# A helical minibinder against pyridoxal 5'-phosphate synthase

The starting design is an 81-residue minibinder that lays its second helix against a largely helical surface of pyridoxal 5'-phosphate synthase from Algiphilus sp. All complexes here are modelled, and the binding outcomes are predicted from them rather than measured.

Target sequence: MCPGRRRGRLSPSCGGARRHRGERSGDKERCATVLEEAMQKLRTMMEQAQLQGEAEYQSGALATASLGAQPSVRMVYVVHVEDNGPIFMASVHSGKGKQLIENPRVGLCLFWPQMQEQITLEGEAVLLDEAASDHYWKARLRDDQLGVWVSEAAQEDGEAAAPQQSLRAYRQRFRAVDVPRPESWRAFRIAPELIRFWSTGWHRLRNRVCYTRGQGDHWSVSEEQP

Starting binder sequence: MAPFAPTREQLREAARGVLRFLEREAPDASARELMILILAYMYRSDDPHAPFVRLYARRLYDRGELPEPDHVMAYVRRLAS

Folding the sequences together gives this model.
């Protein structure tokens, strides 16, 4: 199944403007299909990583930069992969969350050493709305949700109660209800512009399939050697 | 090895941060509470390797290898040494 379906059919079927307009419509659908194909490939690889017991199958290194181009890197947790990009969560009050809002340019690297696979994505982080943030929050384990609350309290007050005391207070406050999402804890989607899939051999990268976004959401696919 | 795995020194430094935090802030926490507090520390910390301390501790905890708080603390001390 080849994404290199010819553009501009060789037969001169452009005798009618409809055929040419149809190719433009088909190009639009092909562009959406190409991105969706890349995201489905990513989802399939994440599923395989999980089944093979990769402990960090959802963790990735997220690169950000200030407007002055000062880089910063940290690990994030990919909570889901939508058809138009992977999702992670972060506090908009954190230094890194503030950077993402100021400068949305990001890179993400996922690496699965047992599978010998690496994926990189470059593009922009898009802050999602409250409903999307609530959706991904509900999928988190309760203990992880409590940890987020403890982390948020310390950042806001500076002189907040000791983290252990805060944890116990939150456990009691929420003991009979679902843990609500802190307002500051938001979902971001990476809208990709460049996606690279690497099959790695022992100690080196071998083959690369690249998805590159062009004008008007037109995508191209190429293979590269390192 | 993996391009994102910390070096032993990076892991040790991150584990020292976690250890200082737990010893100061969680003197009588259960093992489950310690796991939650390590996660909270991970979100607060600027150390890019704090997530690996949490990952490694959580992996052992989920396997039942750190059932008591002393086991959790001993493991973090081992990483920090």
């Amino acid at each position: 199944m080849c994404p290199g379906r010819r553009r501009g059919r060789l037969s001169p079927s452009c005798g009618g403007a409809r055929r040419h307009r149809g190719e433009r419509s088909g190009d639009k659908e092909r562009c959406a299909t190409v991105l969706e194909e890349a995201m489905q490939k990513l989802r399939t690889m994440m599923e395989q990583a999980q089944l093979q017991g990769e402990a960090e199958y959802q963790s990735g290194a997220l690169a950000t930069a200030s407007l002055g181009a000062q880089p910063s890197v940290r690990m994030v947790y990919v909570v889901h992969v939508e058809d138009n990009g992977p999702i992670f969560m972060a506090s908009v009050h954190s230094g890194k969350g503030k950077q993402l809002i100021e400068n949305p340019r990001v890179g993400l690297c996922l690496f699965w050493p047992q599978m010998q696979e690496q994926i990189t994505l470059e593009g922009e982080a898009v802050l999602l709305d409250e409903a999307a943030s609530d959706h991904y929050w509900k999928a988190r384990l309760r203990d992880d949700q409590l940890g987020v609350w403890v982390s948020e309290a310390a950042q806001e007050d500076g002189e907040a109660a000791a983290p252990q005391q805060s944890l116990r207070a939150y456990r009691q406050r929420f003991r009979a209800v679902d843990v609500p999402r802190p307002e500051s804890w938001r979902a971001f989607r990476i809208a990709p512009e460049l996606i690279r899939f690497w099959s790695t051999g022992w100690h080196r990268l071998r083959n690369r399939v690249c998805y590159t976004r062009g004008q008007g959401d037109h995508w191209s696919v190429s293979e590269e050697q390192p | 090895m993996a391009p994102f795995a910390p070096t032993r020194e990076q892991l040790r430094e991150a584990a020292r941060g976690v250890l200082r935090f737990l010893e100061r802030e969680a003197p009588d926490a259960s093992a489950r509470e310690l796991m939650i507090l390590i996660l909270a520390y991970m979100y607060r910390s600027d150390d890019p390797h704090a997530p690996f301390v949490r990952l490694y501790a959580r992996r052992l905890y989920d396997r039942g290898e750190l059932p008591e708080p002393d086991h959790v603390m001993a493991y973090v001390r081992r990483l920090a040494s």

Along helix 2, binder I36, L37, L39, A40, Y43 and R44 cover the target between D143 and A154 and around P163 and L167. Binder R32 forms a salt bridge with target D143, and binder E33 with target R168 and R171. To the sides, binder helix 1 meets target P163, helix 3 meets target A55 and E56, and the N-terminal loop reaches target F111. Each mutant is built on and compared with the baseline, the best design so far, and its changes carry forward only if it ranks higher.

## Helix 2 and the loop before it

Predicted affinity after M1V+L39K+Y43W stands far below that of the baseline, and the binder has no reliable placement. Binder L39 originally rests against target D144, and binder Y43 against target V148, S151 and W185, while M1 has no regular partner. Lysine's charge or tryptophan's bulk may fit poorly here, but their effects cannot be separated.

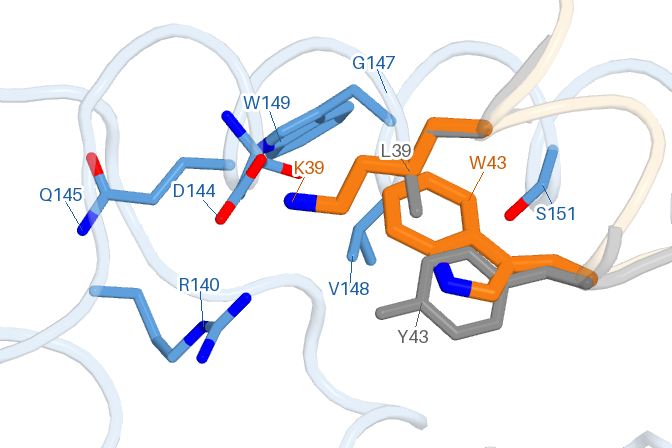
Y43W and L39K on the baseline pose, with old side chains gray, new ones orange and target residues, including D144, V148 and S151, blue. In every panel, a dashed line is a polar contact in that particular model; the text goes by what most predictions agree on, which may be fewer bonds.

F4L+L37P+L55H likely makes a much poorer binder than the baseline. The replaced residues touch three target patches: F111, the P163/Q164/L167 cluster, and A55/E56. No convincing complex emerges. Proline lacks the backbone hydrogen a helix needs, so distortion of helix 2 is one plausible cause.

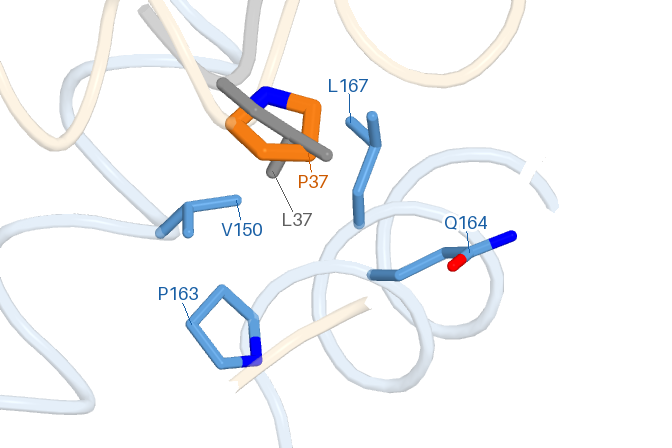
L37P on the baseline pose, near target V150, P163, Q164 and L167.

With R32H+L39R, binding is expected to drop sharply. The changes remove the arginine paired with target D143 and the leucine against target D144, leaving the binding mode uncertain. Although a new arginine might seem suited to these aspartates, binder position 39 may need nonpolar packing more than opposite charge.

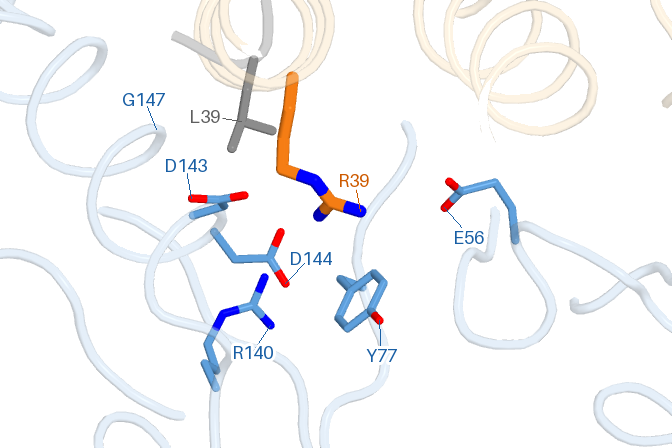
L39R among target residues including R140, D143, D144 and G147.

Computed affinity after P27A+D28M+F52Y falls below the baseline's. Binder M28 keeps a backbone hydrogen bond to target R168 but loses aspartate's salt bridge to it and hydrogen bond to target Q164, which may explain the decline. Binder E25 engages Q164 as binder A26 lets go. Binder position 27 still only grazes Q164, and 52 still lacks a consistent contact.

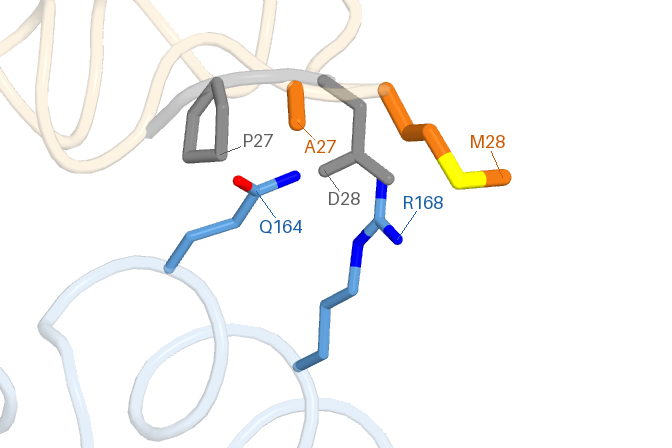
D28M and P27A beside target Q164 and R168.

F21L+D28M is predicted to give a far weaker binder than the baseline. It shrinks the side chain against target P163 and removes the charge facing target R168. The previous mutant holds a defined position despite D28M and this one does not, which suggests, without isolating it, a role for the ring of binder F21.

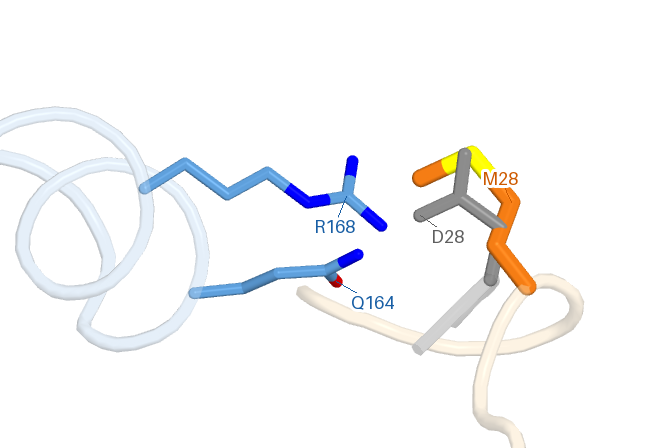
D28M on the baseline pose, with target Q164 and R168.

## The central helix and its flanks

If L39I+R44V is applied, modelled binding goes up. Binder I39 keeps the contact with target D144 and adds G147, where the lack of a side chain may leave room for isoleucine's branch. Binder V44 stays on target S151 and trades A154 for Q155. Elsewhere, binder R59 reaches target A55, and binder A26 leaves target Q164. Neither change can be credited alone, and both enter the baseline.

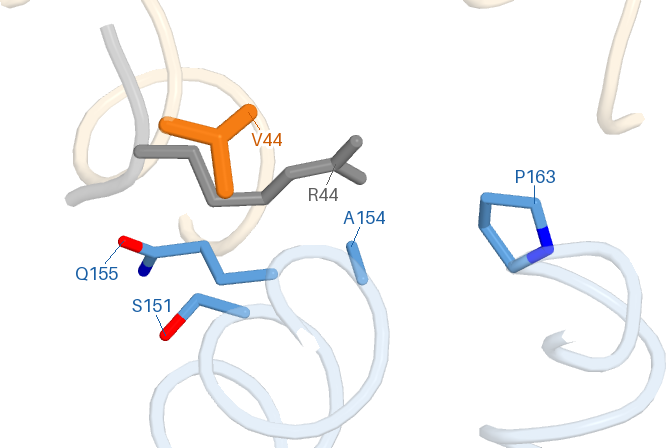
R44V with target S151, A154, Q155 and P163.

Predicted affinity after D28A+I39V+L55I lies far below that of the new baseline. Valine trims the side chain covering target D144 and G147, isoleucine alters the branching beside target A55 and E56, and alanine removes a charge near target R168. Even these modest changes together leave no dependable pose, suggesting a close fit.

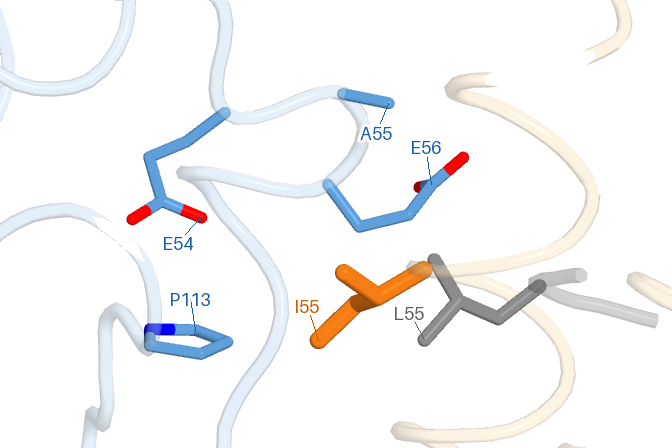
L55I near target E54, A55, E56 and P113.

A29W+I36Y likely yields a much worse binder than the baseline, with no clear docking position. Binder A29 only brushes target Q164 and R168, whereas binder I36 nestles among target D143, L146 and L167. Large aromatic rings may crowd either site.

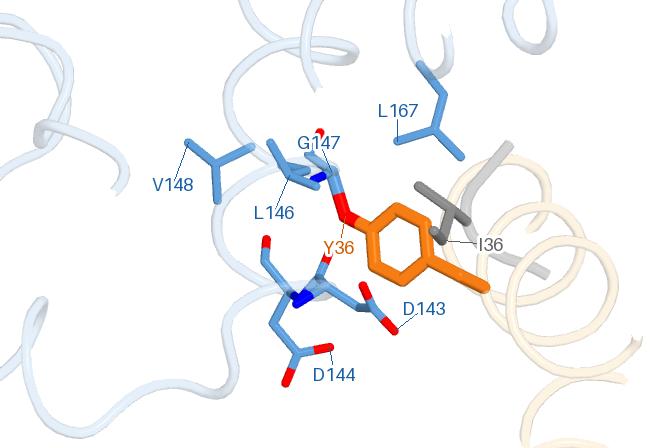
I36Y among target residues including D143, L146 and L167.

With D28G+A40E, binding is predicted to fall steeply. Binder A40 fits against target G147, V150 and S151, where glutamate would probably bury a charge in little space. Glycine may also loosen the binder loop whose backbone bonds to target R168. The modelled complex is too uncertain to confirm either idea.

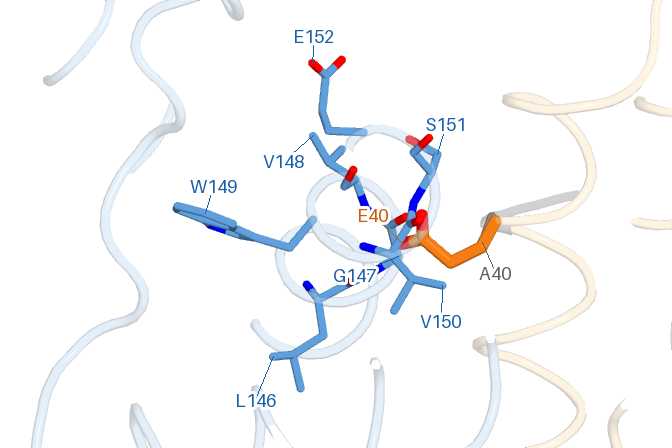
A40E on the baseline pose, facing target L146 through E152.

Computed affinity after E25N+I36S+R54Y ranks far beneath the baseline's, and the pose is unresolved. In the baseline, binder E25 leans on target P163 and binder R54 pairs with target E56. Tyrosine cannot keep that salt bridge, and serine probably covers target L146 and L167 less well than isoleucine.

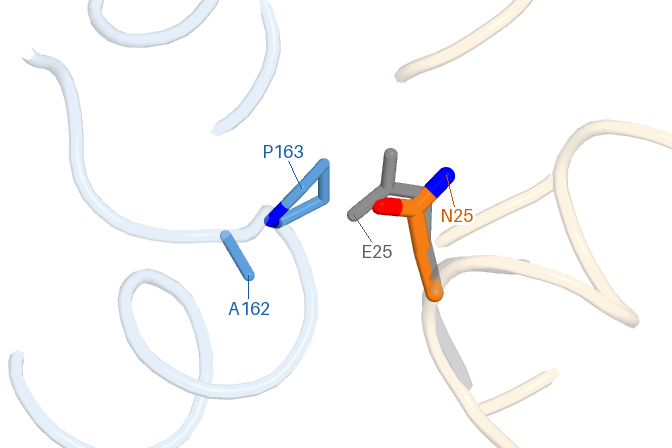
E25N on the baseline pose, beside target A162 and P163.

The L37K+Y43M binder is likely far poorer than the baseline and finds no settled orientation. Lysine brings charge to the largely nonpolar patch at target P163 and L167, a plausible penalty. Methionine replaces a tyrosine that now hydrogen-bonds to target R140 as well as touching V148, S151 and W185.

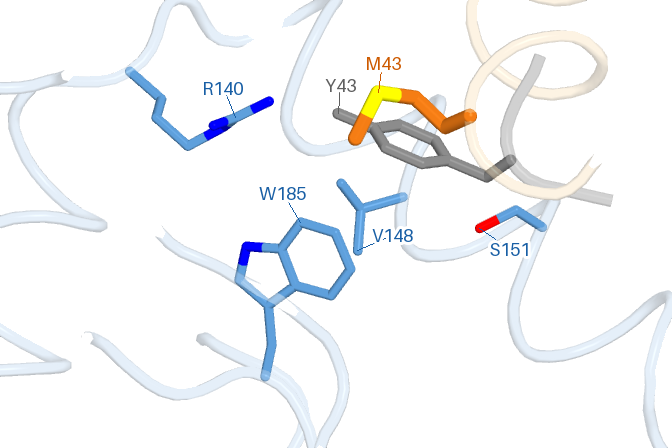
Y43M on the baseline pose, with target R140, V148, S151 and W185.

If M1I+E25M+I36H is applied, expected binding declines greatly. Binder M1 only skims target F111, and binder E25 lies against target P163. The mutant cannot be placed with confidence, but histidine, like tyrosine and serine, may be a poor substitute for an aliphatic group beside target L146 and L167.

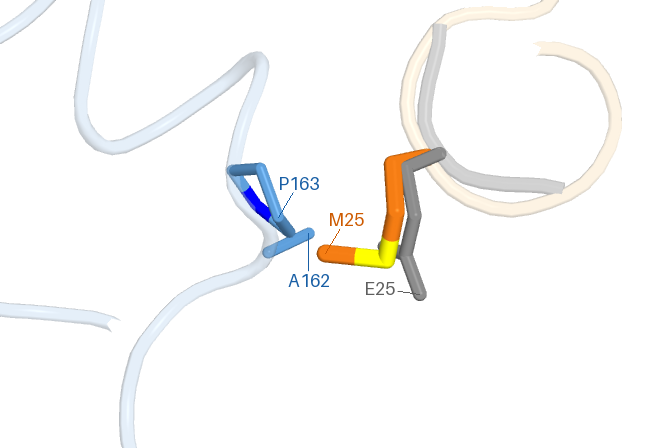
E25M on the baseline pose, next to target A162 and P163.

## Helix 3 and the edges of the site

Predicted affinity after A26M+L55F stands far below the baseline's, without a trustworthy pose. Binder A26 has only a glancing contact with target Q164, while binder L55 sits directly against target A55 and E56. A rigid phenyl ring may be too large for that target loop.

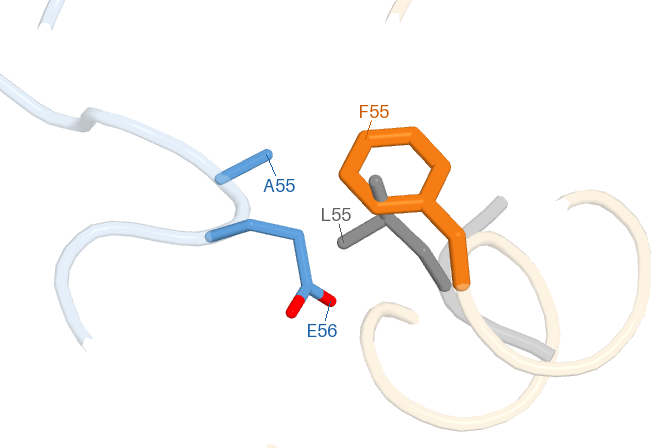
L55F beside target A55 and E56.

E25Y+A40M likely makes a poorer binder than the baseline, and the pose shifts. Binder Y25 leaves target P163 for V150 and A154, with a backbone hydrogen bond to target L167. Binder M40 keeps target G147 and S151 but exchanges V150 for V148. Binder L37 and M42 gain contacts, but F4, F21 and D28 lose theirs, and binder E33 approaches the like-charged target D143. The added bulk may force this rearrangement.

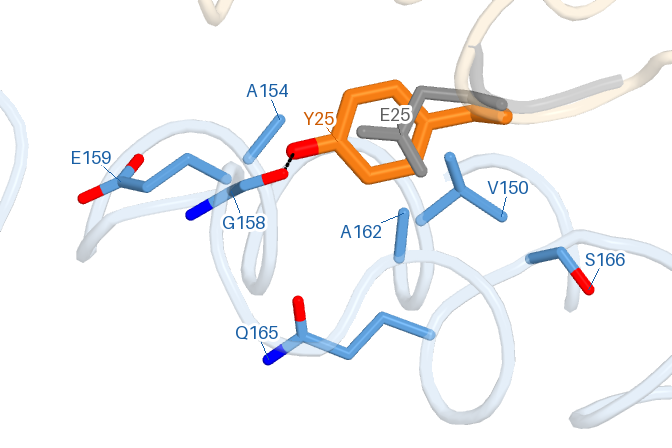
E25Y with the baseline binder laid onto the new pose, near target V150, A154 and A162.

With M1L+Y43G+R54P, computed binding goes down heavily. Glycine removes the side chain covering target V148 and S151, and proline removes the charge paired with target E56; binder position 1 is marginal to the site. Glycine and proline both tend to destabilize helices, which could explain why no firm pose appears.

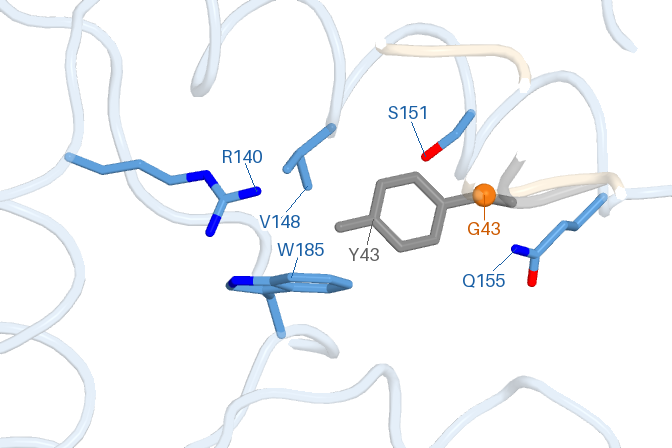
Y43G with target R140, V148, S151, Q155 and W185.

Modelled affinity after L55F+R58I+R59M is much lower than the baseline's, and the placement is uncertain. Isoleucine cannot reproduce the salt bridge from binder R58 to target D144, and the other changes alter two residues touching target A55. Phenylalanine again accompanies a large loss, though it is not tested alone.

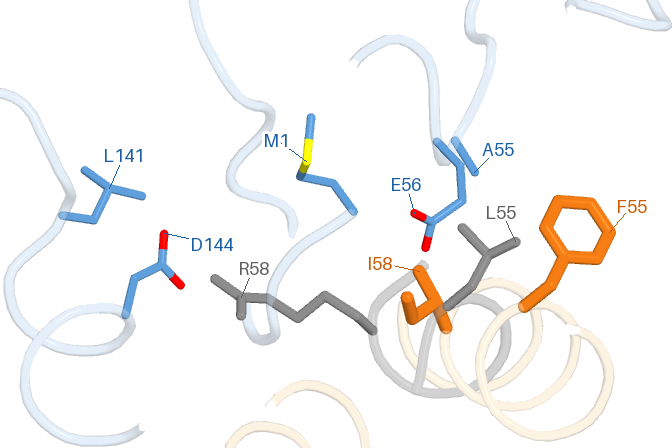
L55F and R58I near target A55, E56, L141 and D144.

L55S+P67K likely gives a better binder than the baseline. Binder S55 still touches target A55 and now hydrogen-bonds to its backbone and to target E56. Binder Y56 settles against target A55, while binder R59 moves from that residue to bond with the backbone of target G53. Binder K67 makes no lasting contact, so the small, polar serine is the likelier cause, though it is not isolated. Both changes carry forward.

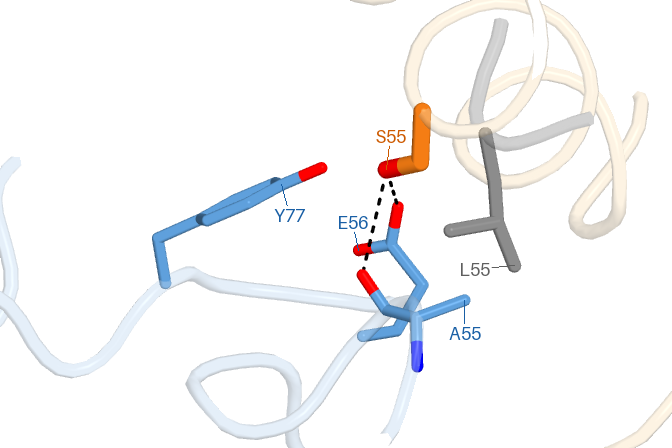
L55S with target A55, E56 and Y77.

If P27H+Y43L+V44R is applied, binding is predicted to rise. Binder H27 gains a backbone hydrogen bond to target Q164, which proline only grazes. Binder L43 keeps target V148 and S151 while giving up R140 and W185, and the restored binder R44 spans target S151, A154 and Q155. The added contacts may outweigh the lost ones, and all three changes are kept.

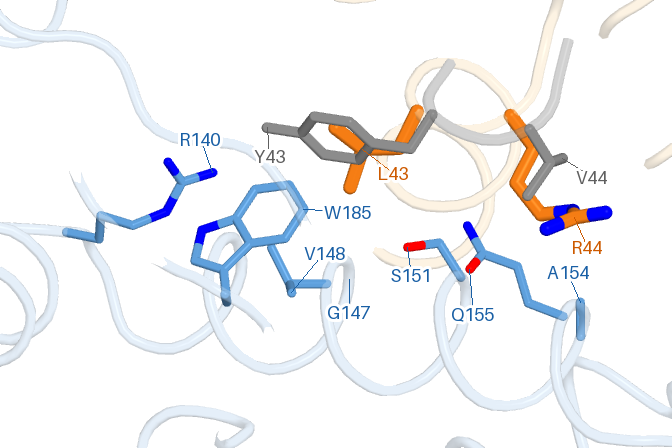
Y43L and V44R with target residues including V148, S151, A154 and Q155.

## The interface as a whole

The best design is the start plus P27H+L39I+Y43L+L55S+P67K. It is predicted to bind far better than the starting design, with a confidently modelled interface.

Final binder sequence: MAPFAPTREQLREAARGVLRFLEREAHDASARELMILIIAYMLRSDDPHAPFVRSYARRLYDRGELKEPDHVMAYVRRLAS

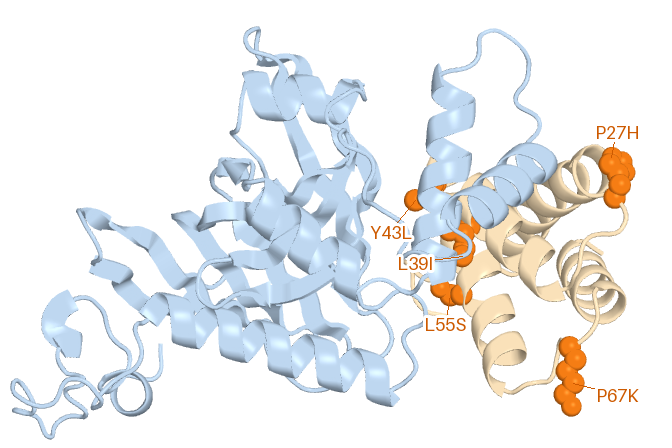
The final complex, with the target pale blue, the binder pale orange and side chains that differ from the start shown as orange spheres.

Because every mutant combines changes, preferences at single positions remain inferences. The predictions favor an aliphatic face on binder helix 2: I36 against target L146 and L167, L37 against target P163 and L167, I39 and a small A40 over target G147, and L43 against target V148. Binder F4 and F21 add aromatic contacts with target F111 and P163, respectively.

Around this core, the favored design pairs opposite charges: binder R32 with target D143, E33 with target R168 and R171, R54 with target E56, and R58 with target D144. A small hydrogen-bonding residue appears to suit binder position 55, aspartate is best retained at 28, and both arginine and valine occur at 44 in improved designs. The predictions argue against proline or glycine within the contact helices, charge at binder positions 37, 39 or 40, polar or aromatic replacements at 36, and extra bulk at 40 or 55.